Reshaping an antibody against ribosome-binding factor A

The target was ribosome-binding factor A from Caldicellulosiruptor bescii, and the binder was an antibody Fv. Every structure and binding change described here is a computer prediction, not an experimental observation.

Target sequence: MQFERSDRVSEEIKKELSDIIQHDLKDPRLCAELISIVKVNMSKDLRHAKVYVSIFDKDKEKVETTMKALENAKPYIRREISRRISLRFTPEITFELDDSIEYGARISQILNQLNIPKEDENIEESEGEEEN

Starting design: VH: QVQLTESGPGLVAPSQSLSITCTVSGFSLIDYIVHWVRQPPGKGLEWLVVIFSFGKEEYNSALKSRLSISKDNSKSQVFLKMNSLQTDDTAMYYCARDANMAYWGQGTTLTVSS VL: DIELTQSPATLSVTPGDSVSLSCRASQSVSNDLHWYQQKSHESPRLLIKYATELESGIPSRFSGSGSGTDFTLSINSVETEDFGMYFCQQDNGASFTFGGGTKLEIK

Predicted structure:
Amino acid sequence: MQFERSDRVSEEIKKELSDIIQHDLKDPRLCAELISIVKVNMSKDLRHAKVYVSIFDKDKEKVETTMKALENAKPYIRREISRRISLRFTPEITFELDDSIEYGARISQILNQLNIPKEDENIEESEGEEEN
Amino acid sequence: QVQLTESGPGLVAPSQSLSITCTVSGFSLIDYIVHWVRQPPGKGLEWLVVIFSFGKEEYNSALKSRLSISKDNSKSQVFLKMNSLQTDDTAMYYCARDANMAYWGQGTTLTVSS
Amino acid sequence: DIELTQSPATLSVTPGDSVSLSCRASQSVSNDLHWYQQKSHESPRLLIKYATELESGIPSRFSGSGSGTDFTLSINSVETEDFGMYFCQQDNGASFTFGGGTKLEIK
């Protein structure tokens, strides 16, 4: 598989962002049950990085608090990316919430409430009423 | 409204320590980063240190051995401590908010003199 | 550390002139370059953020351009309240470095 330079930088930023969030920030407001970087889309000129974040928690307030804590950490995150990746230009970072997992969970929940059989897809542990 | 106000001792003898306070209002220290910047009389601006919203600290490397920063979120205060003062530490000391330093205090003068 | 070199050190002009102030970085700072005005006995005031974005409340005669290592602050038709010191500052990499400043004074 061939990669564009922006694709390679996107993967490296994703890796380093995941590490920064998990090990460096140590902010109690990163309180959601699960926080993950879904993907990073770099612009072709390497000046802009759009970061899609999946935040899972039953408590919507914890999702909002976690997202705000990420935004408030952006100055630190920019400096750490600059140190770790050695880019000529540190890209502008934008966080966007990716709610596709939560949406899929809701659709599965609705199907379970209506007692409609689901096609067997993607999950050997989750059949019938379980979502994954 | 956002405000930052510096307070300090004004006059300190050489070899002593500086302790100055930035008191903020109109925002919470858990949400914003705060810098200390100084300006010797008739000279330019020198960045000293930043404390990030989550508490991480970064220092001017030339001064790191003499500086410390801390904050008390509940009192809305940021503290600068500088040890082993010399006469060339005489300056106006400012605190400022945001990475692009959009908000500044009025500054407090420190004179280091016998 | 990233060094910022501002030129000229002093610029003498008559009100109504248009001027450009230069800031050069020792290595790329992307667009993480900000411009401040400081009048006598006042705190610095942010004019331009991220190289080109005008701060709220700043007159439109101020503008910024550049990226990477070469940056320019432009003042179209200088007014008497514009005289004072101008500083650039970067927040890329390991520090928050200021330039040495340019004094804008009346001719």

Antibody residues are marked HC (heavy chain) or LC (light chain), and unmarked residues belong to the target. Numbering is sequential along each chain.

The starting design straddled a target helix and its neighboring loops. HC F52, HC F54 and HC K56 surrounded Y76, while HC E58 formed salt bridges with R79 and R83. LC D32 paired with R78, LC F96 lay against R79, and LC S30 reached the loop at F89 and T90.

The first candidate, HC I30W/LC G93T, had weaker predicted binding than the start. Both original residues made backbone hydrogen bonds, HC I30 to R29 and LC G93 to R79. Such bonds depend on loop shape, which a bulky tryptophan or the loss of a flexible glycine could disturb. No reliable pose emerged, and the start remained the running best.

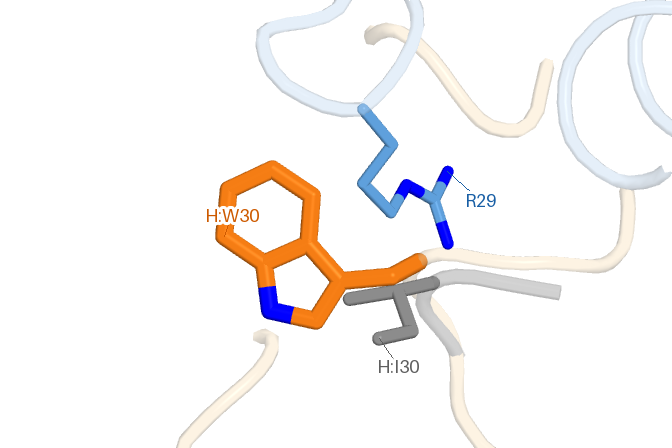
HC I30W beside target R29, with the old side chain gray, the new one orange and target residues blue. Here and below, any dashes link polar atoms that lie close in one sampled model; the text follows the consensus of the predictions, so the two can differ.

LC S28G/LC S30F was expected to hurt binding and was set aside. LC S28 had no consistent contact, but LC S30 touched F89 and hydrogen-bonded to the T90 backbone. Phenylalanine has no polar group to offer that backbone, a possible cause, though the candidate's placement was too uncertain to tell.

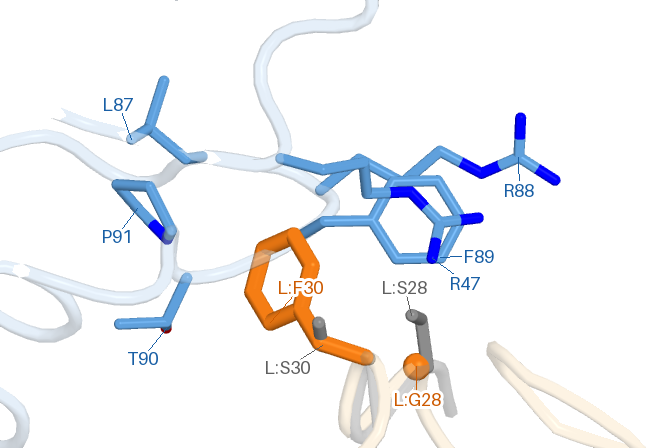
LC S28G/LC S30F overlaid on the earlier pose, near target L87 through P91.

With LC S30N/LC A94K, computed binding went up, giving a new running best. LC N30 hydrogen-bonded to S82 and T90 and rested against R88 and F89, extending serine's reach. LC K94 lost alanine's backbone bond to R79 and brought a positive charge near R83. The contacts suggest that asparagine supplied the gain, although neither substitution was tested alone.

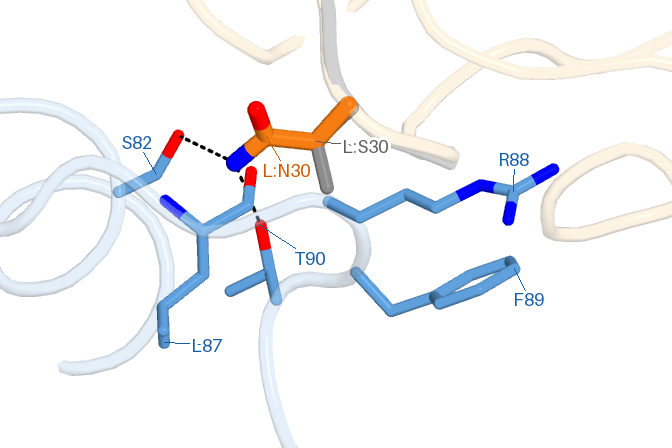
LC S30N near target S82 and L87 through T90, with the old binder overlaid on the new pose.

LC D32Y/LC F96Y was predicted to destabilize the complex severely and was dropped. LC D32 had a salt bridge to R78 and a hydrogen bond to T90, and tyrosine removed its charge while adding bulk. The other substitution added a hydroxyl to the ring lying against R79. Without a dependable pose, the lost charge is only the likelier explanation.

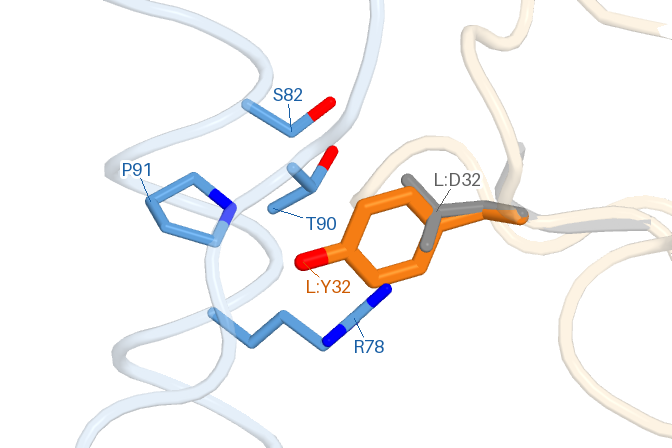
LC D32Y overlaid on the earlier pose, near target R78, S82 and T90.

Predicted binding was far weaker for HC F52E/LC F96Q, which was also discarded. HC F52 had contacted Y76 and R79, and LC F96 also touched R79. Glutamate might seem a natural partner for arginine, but the model found no convincing arrangement. Arginine also has a hydrocarbon stem and a flat face, which the two rings probably covered better than polar side chains could.

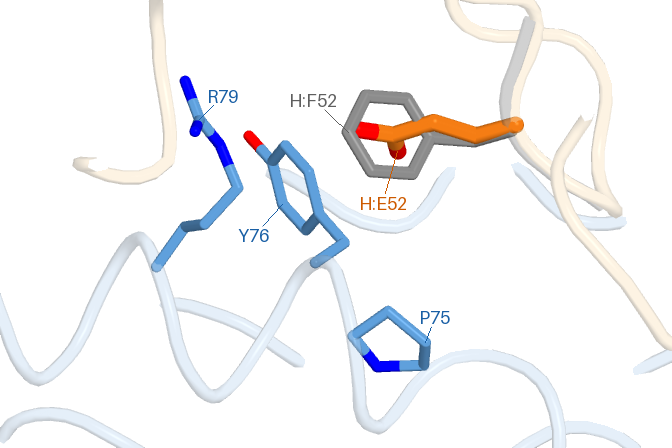
HC F52E overlaid on the earlier pose, near target P75, Y76 and R79.

HC K56I/LC N30G sent computed binding sharply down, leaving the running best unchanged. Glycine removed the side chain that bonded to S82 and T90, and branched isoleucine replaced the long, flexible lysine lying along Y76. Either change could have loosened the fit, and the resulting pose was unresolved.

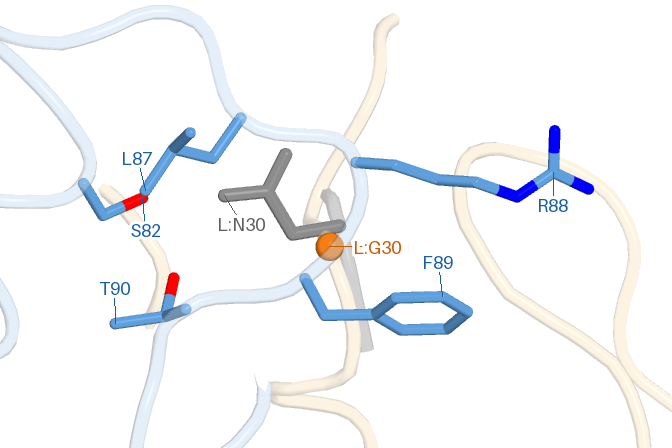
LC N30G near target S82 and L87 through T90.

HC I33V/LC D32Y was expected to hurt badly and was not kept. Valine shortened a side chain touching P75, and tyrosine again displaced the acidic partner of R78. There was no trustworthy pose to inspect, but a second large loss involving LC D32Y, now with a mild companion substitution, strengthened the case against it.

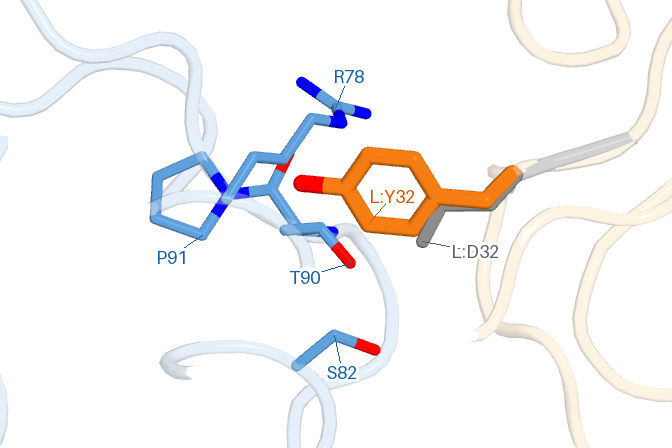
LC D32Y overlaid on the earlier pose, beside target R78, T90 and P91.

For LC N30L/LC Y50V, predicted binding was much weaker, so the running best stood. Leucine is close to asparagine in size but cannot make its side-chain hydrogen bonds to S82 and T90. Valine lacks the broad ring that LC Y50 laid against R78. Both losses plausibly mattered, though the new contacts could not be established.

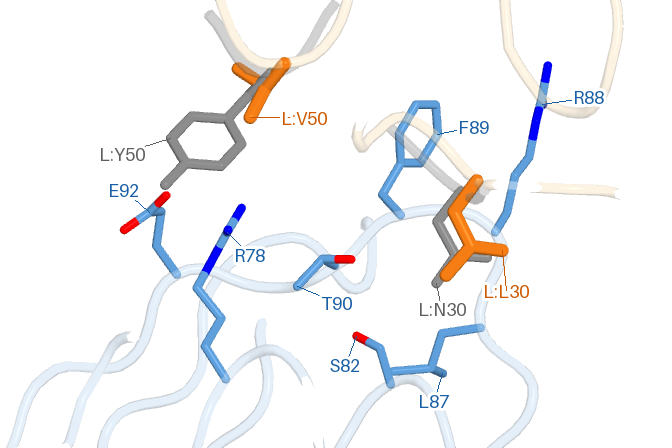
LC N30L/LC Y50V near target R78, S82 and R88 through T90.

HC I33F/HC F52A was predicted to destabilize the complex greatly and was rejected. It enlarged the residue touching P75 and removed the ring against Y76 and R79. No clear pose resulted, suggesting that a ring at HC 33 could not stand in for one at HC 52.

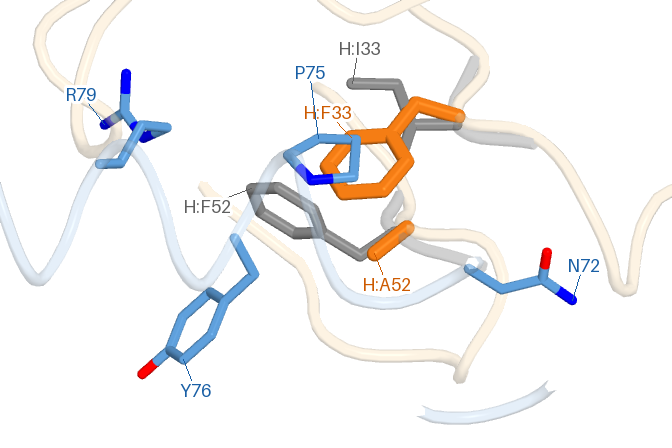
HC I33F/HC F52A overlaid on the earlier pose, near target P75, Y76 and R79.

HC F52Y/LC F96W was predicted to stabilize the complex and became the running best. HC Y52 kept the Y76 contact, reached P75 and hydrogen-bonded to R79, while LC W96 still lay against R79. Elsewhere, HC F54 gained contact with A73 and LC E53 no longer sat near the like-charged E92, but the HC D31 salt bridge to R29 and the LC N30 bond to S82 disappeared. Keeping both rings while extending their reach may have outweighed those losses.

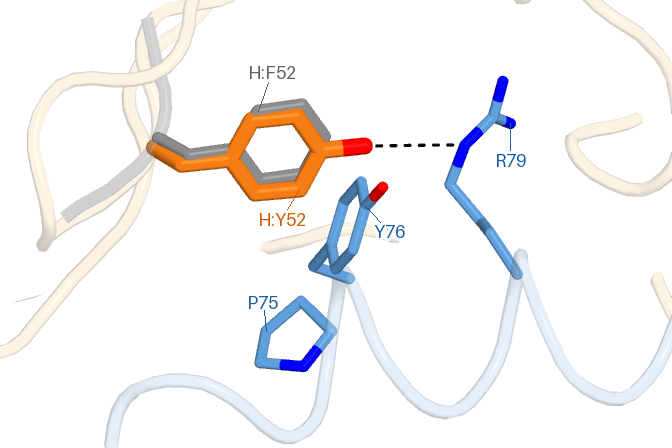
HC F52Y near target P75, Y76 and R79.

Computed binding fell steeply with HC I30M/HC F54R, and it was abandoned. HC I30 had made backbone bonds to R29 and N72, while HC F54 nestled among L25, D27, A73 and Y76. Arginine could in principle pair with D27, but no credible pose appeared. This largely nonpolar patch may suit a ring better than a charge.

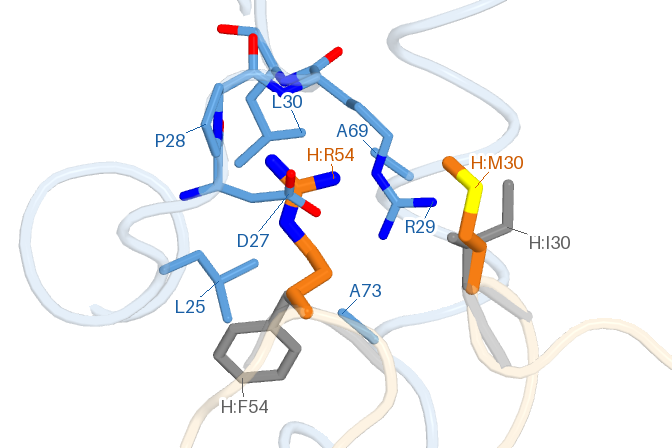
HC I30M/HC F54R overlaid on the earlier pose, near target L25, D27, R29 and A73.

LC N30S/LC Y50F gave weaker predicted binding and was not carried forward. Serine hydrogen-bonded to the backbone of L87, R88 and T90 but lost asparagine's packing against R88 and F89. Phenylalanine still covered R78, as tyrosine had. The lost packing or the missing hydroxyl might be responsible, but the contacts do not settle it.

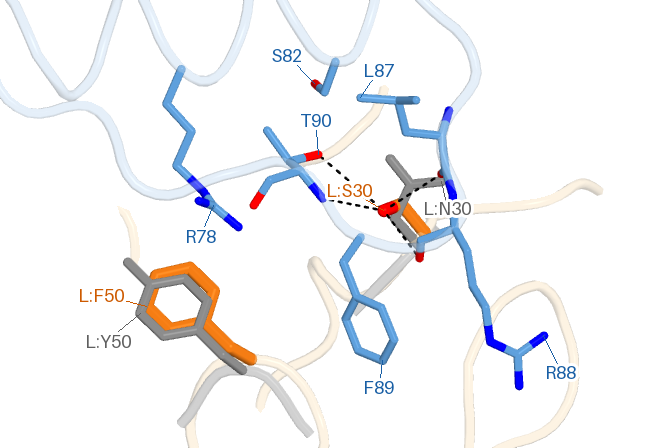
LC N30S/LC Y50F near target R78 and L87 through T90.

LC N92S/LC W96M was expected to help and took over as the running best. Serine kept asparagine's hydrogen bond to S82, and methionine kept tryptophan's contact with R79. The differences lay elsewhere: LC N30 gained bonds to the I85 and L87 backbone, and LC D32 gained one to S82, while LC N30 left F89 and HC D31 lost a salt bridge to K68. The smaller side chains may have let the light chain settle more snugly.

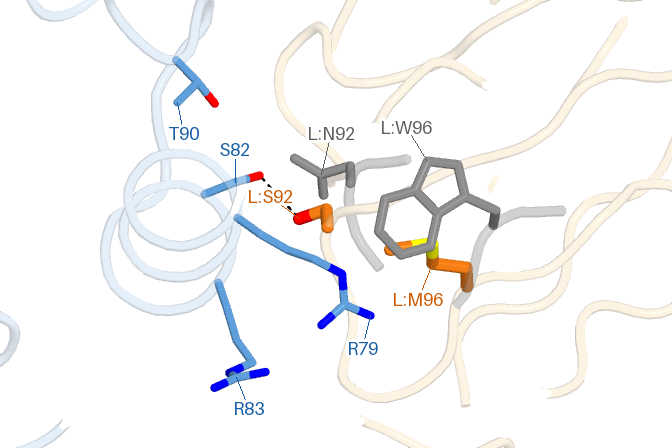
LC N92S/LC W96M near target R79, S82 and R83.

With HC S53G/HC F54E, predicted binding was far weaker, and the running best held. HC S53 had bonded to the N72 backbone, and HC F54 had contacted L25, D27 and Y76. The pose was uncertain, but removing a hydroxyl and swapping a ring for an acid near the acidic D27 could both be costly.

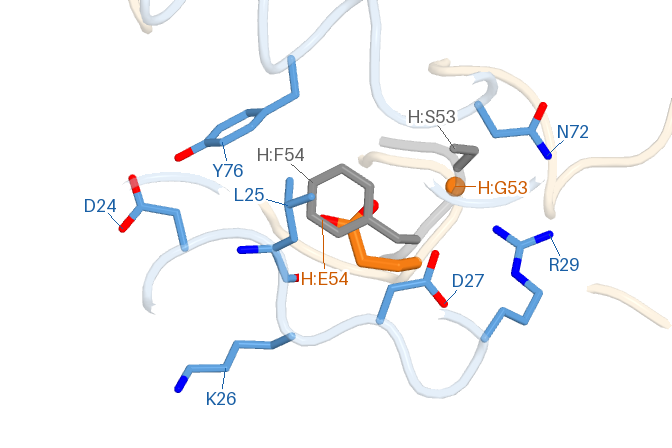
HC S53G/HC F54E overlaid on the earlier pose, near target L25, D27, N72 and Y76.

Computed binding went down for LC D32L/LC Y50N, which was passed over. Leucine touched S82 and T90 but gave up aspartate's hydrogen bonds to them and its salt bridge to R78. Asparagine hydrogen-bonded to R78 where tyrosine had covered it, and LC N30 lost its bond to I85. New salt bridges from HC D31 to K68 and HC E58 to R83 apparently could not compensate.

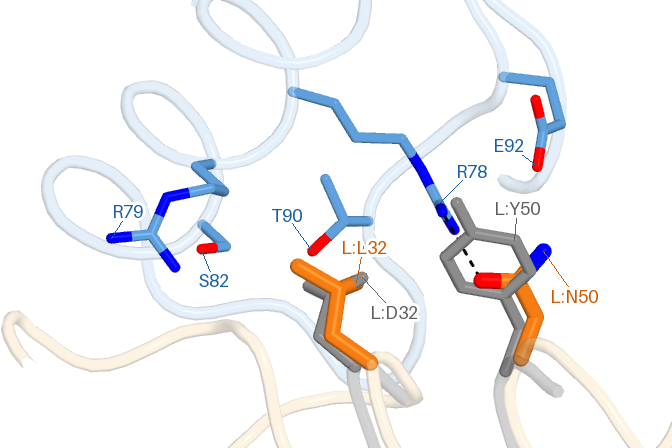
LC D32L/LC Y50N near target R78, S82 and T90.

LC N30S/LC S92G was predicted to destabilize the complex substantially and was not adopted. LC S30 kept the backbone bond to L87 but lost asparagine's bonds to I85 and T90. LC G92 merely grazed the helix, without serine's bond to S82. Although HC E58 gained a salt bridge to R83, the thinner hydrogen-bond network probably dominated.

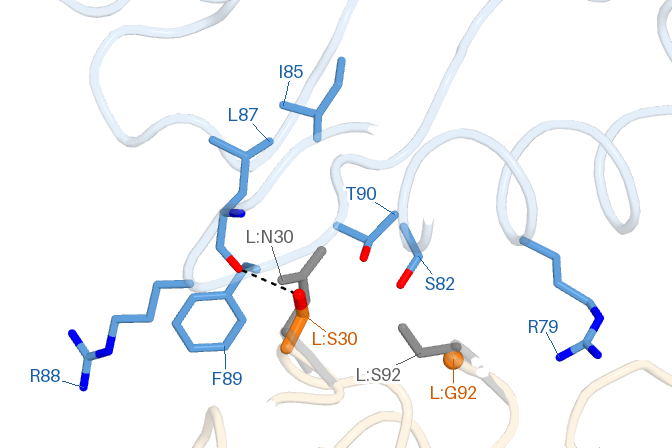
LC N30S/LC S92G near target S82, I85, L87 and T90.

The best design overall came from the LC N92S/LC W96M candidate. Relative to the start it carried HC F52Y and LC S30N/N92S/A94K/F96M, with much stronger predicted binding and a confidently modelled interface.

Final design: VH: QVQLTESGPGLVAPSQSLSITCTVSGFSLIDYIVHWVRQPPGKGLEWLVVIYSFGKEEYNSALKSRLSISKDNSKSQVFLKMNSLQTDDTAMYYCARDANMAYWGQGTTLTVSS VL: DIELTQSPATLSVTPGDSVSLSCRASQSVNNDLHWYQQKSHESPRLLIKYATELESGIPSRFSGSGSGTDFTLSINSVETEDFGMYFCQQDSGKSMTFGGGTKLEIK

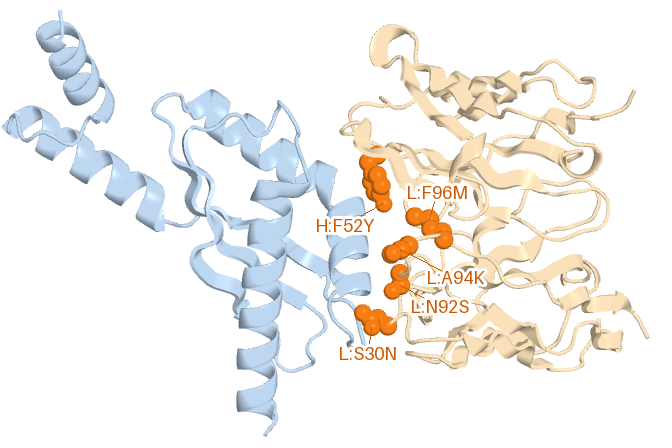
The final complex, with the target pale blue, the binder pale orange and side chains that differ from the start as orange spheres.

For this target, the predictions favor nonpolar cover around P75 and Y76: isoleucine at HC 33, an aromatic ring at HC 52, and phenylalanine at HC 54 reaching toward L25. HC S53 and HC K56 flank that patch. They also favor giving each central arginine both an acid and a packing partner. R78 had LC D32 and LC Y50, while R79 had HC E58 and a nonpolar residue at LC 96, where methionine served without a ring. Toward S82 and the loop from I85 to T90, they favor compact hydrogen-bonding side chains, particularly asparagine at LC 30 and serine at LC 92.

The predictions argue against charges at HC 52 or HC 54, losing the acid at LC 32 or the ring at LC 50, and glycine or hydrophobic residues at LC 30. Because every candidate paired two substitutions, these preferences are inferences, best supported where a position was changed with different partners.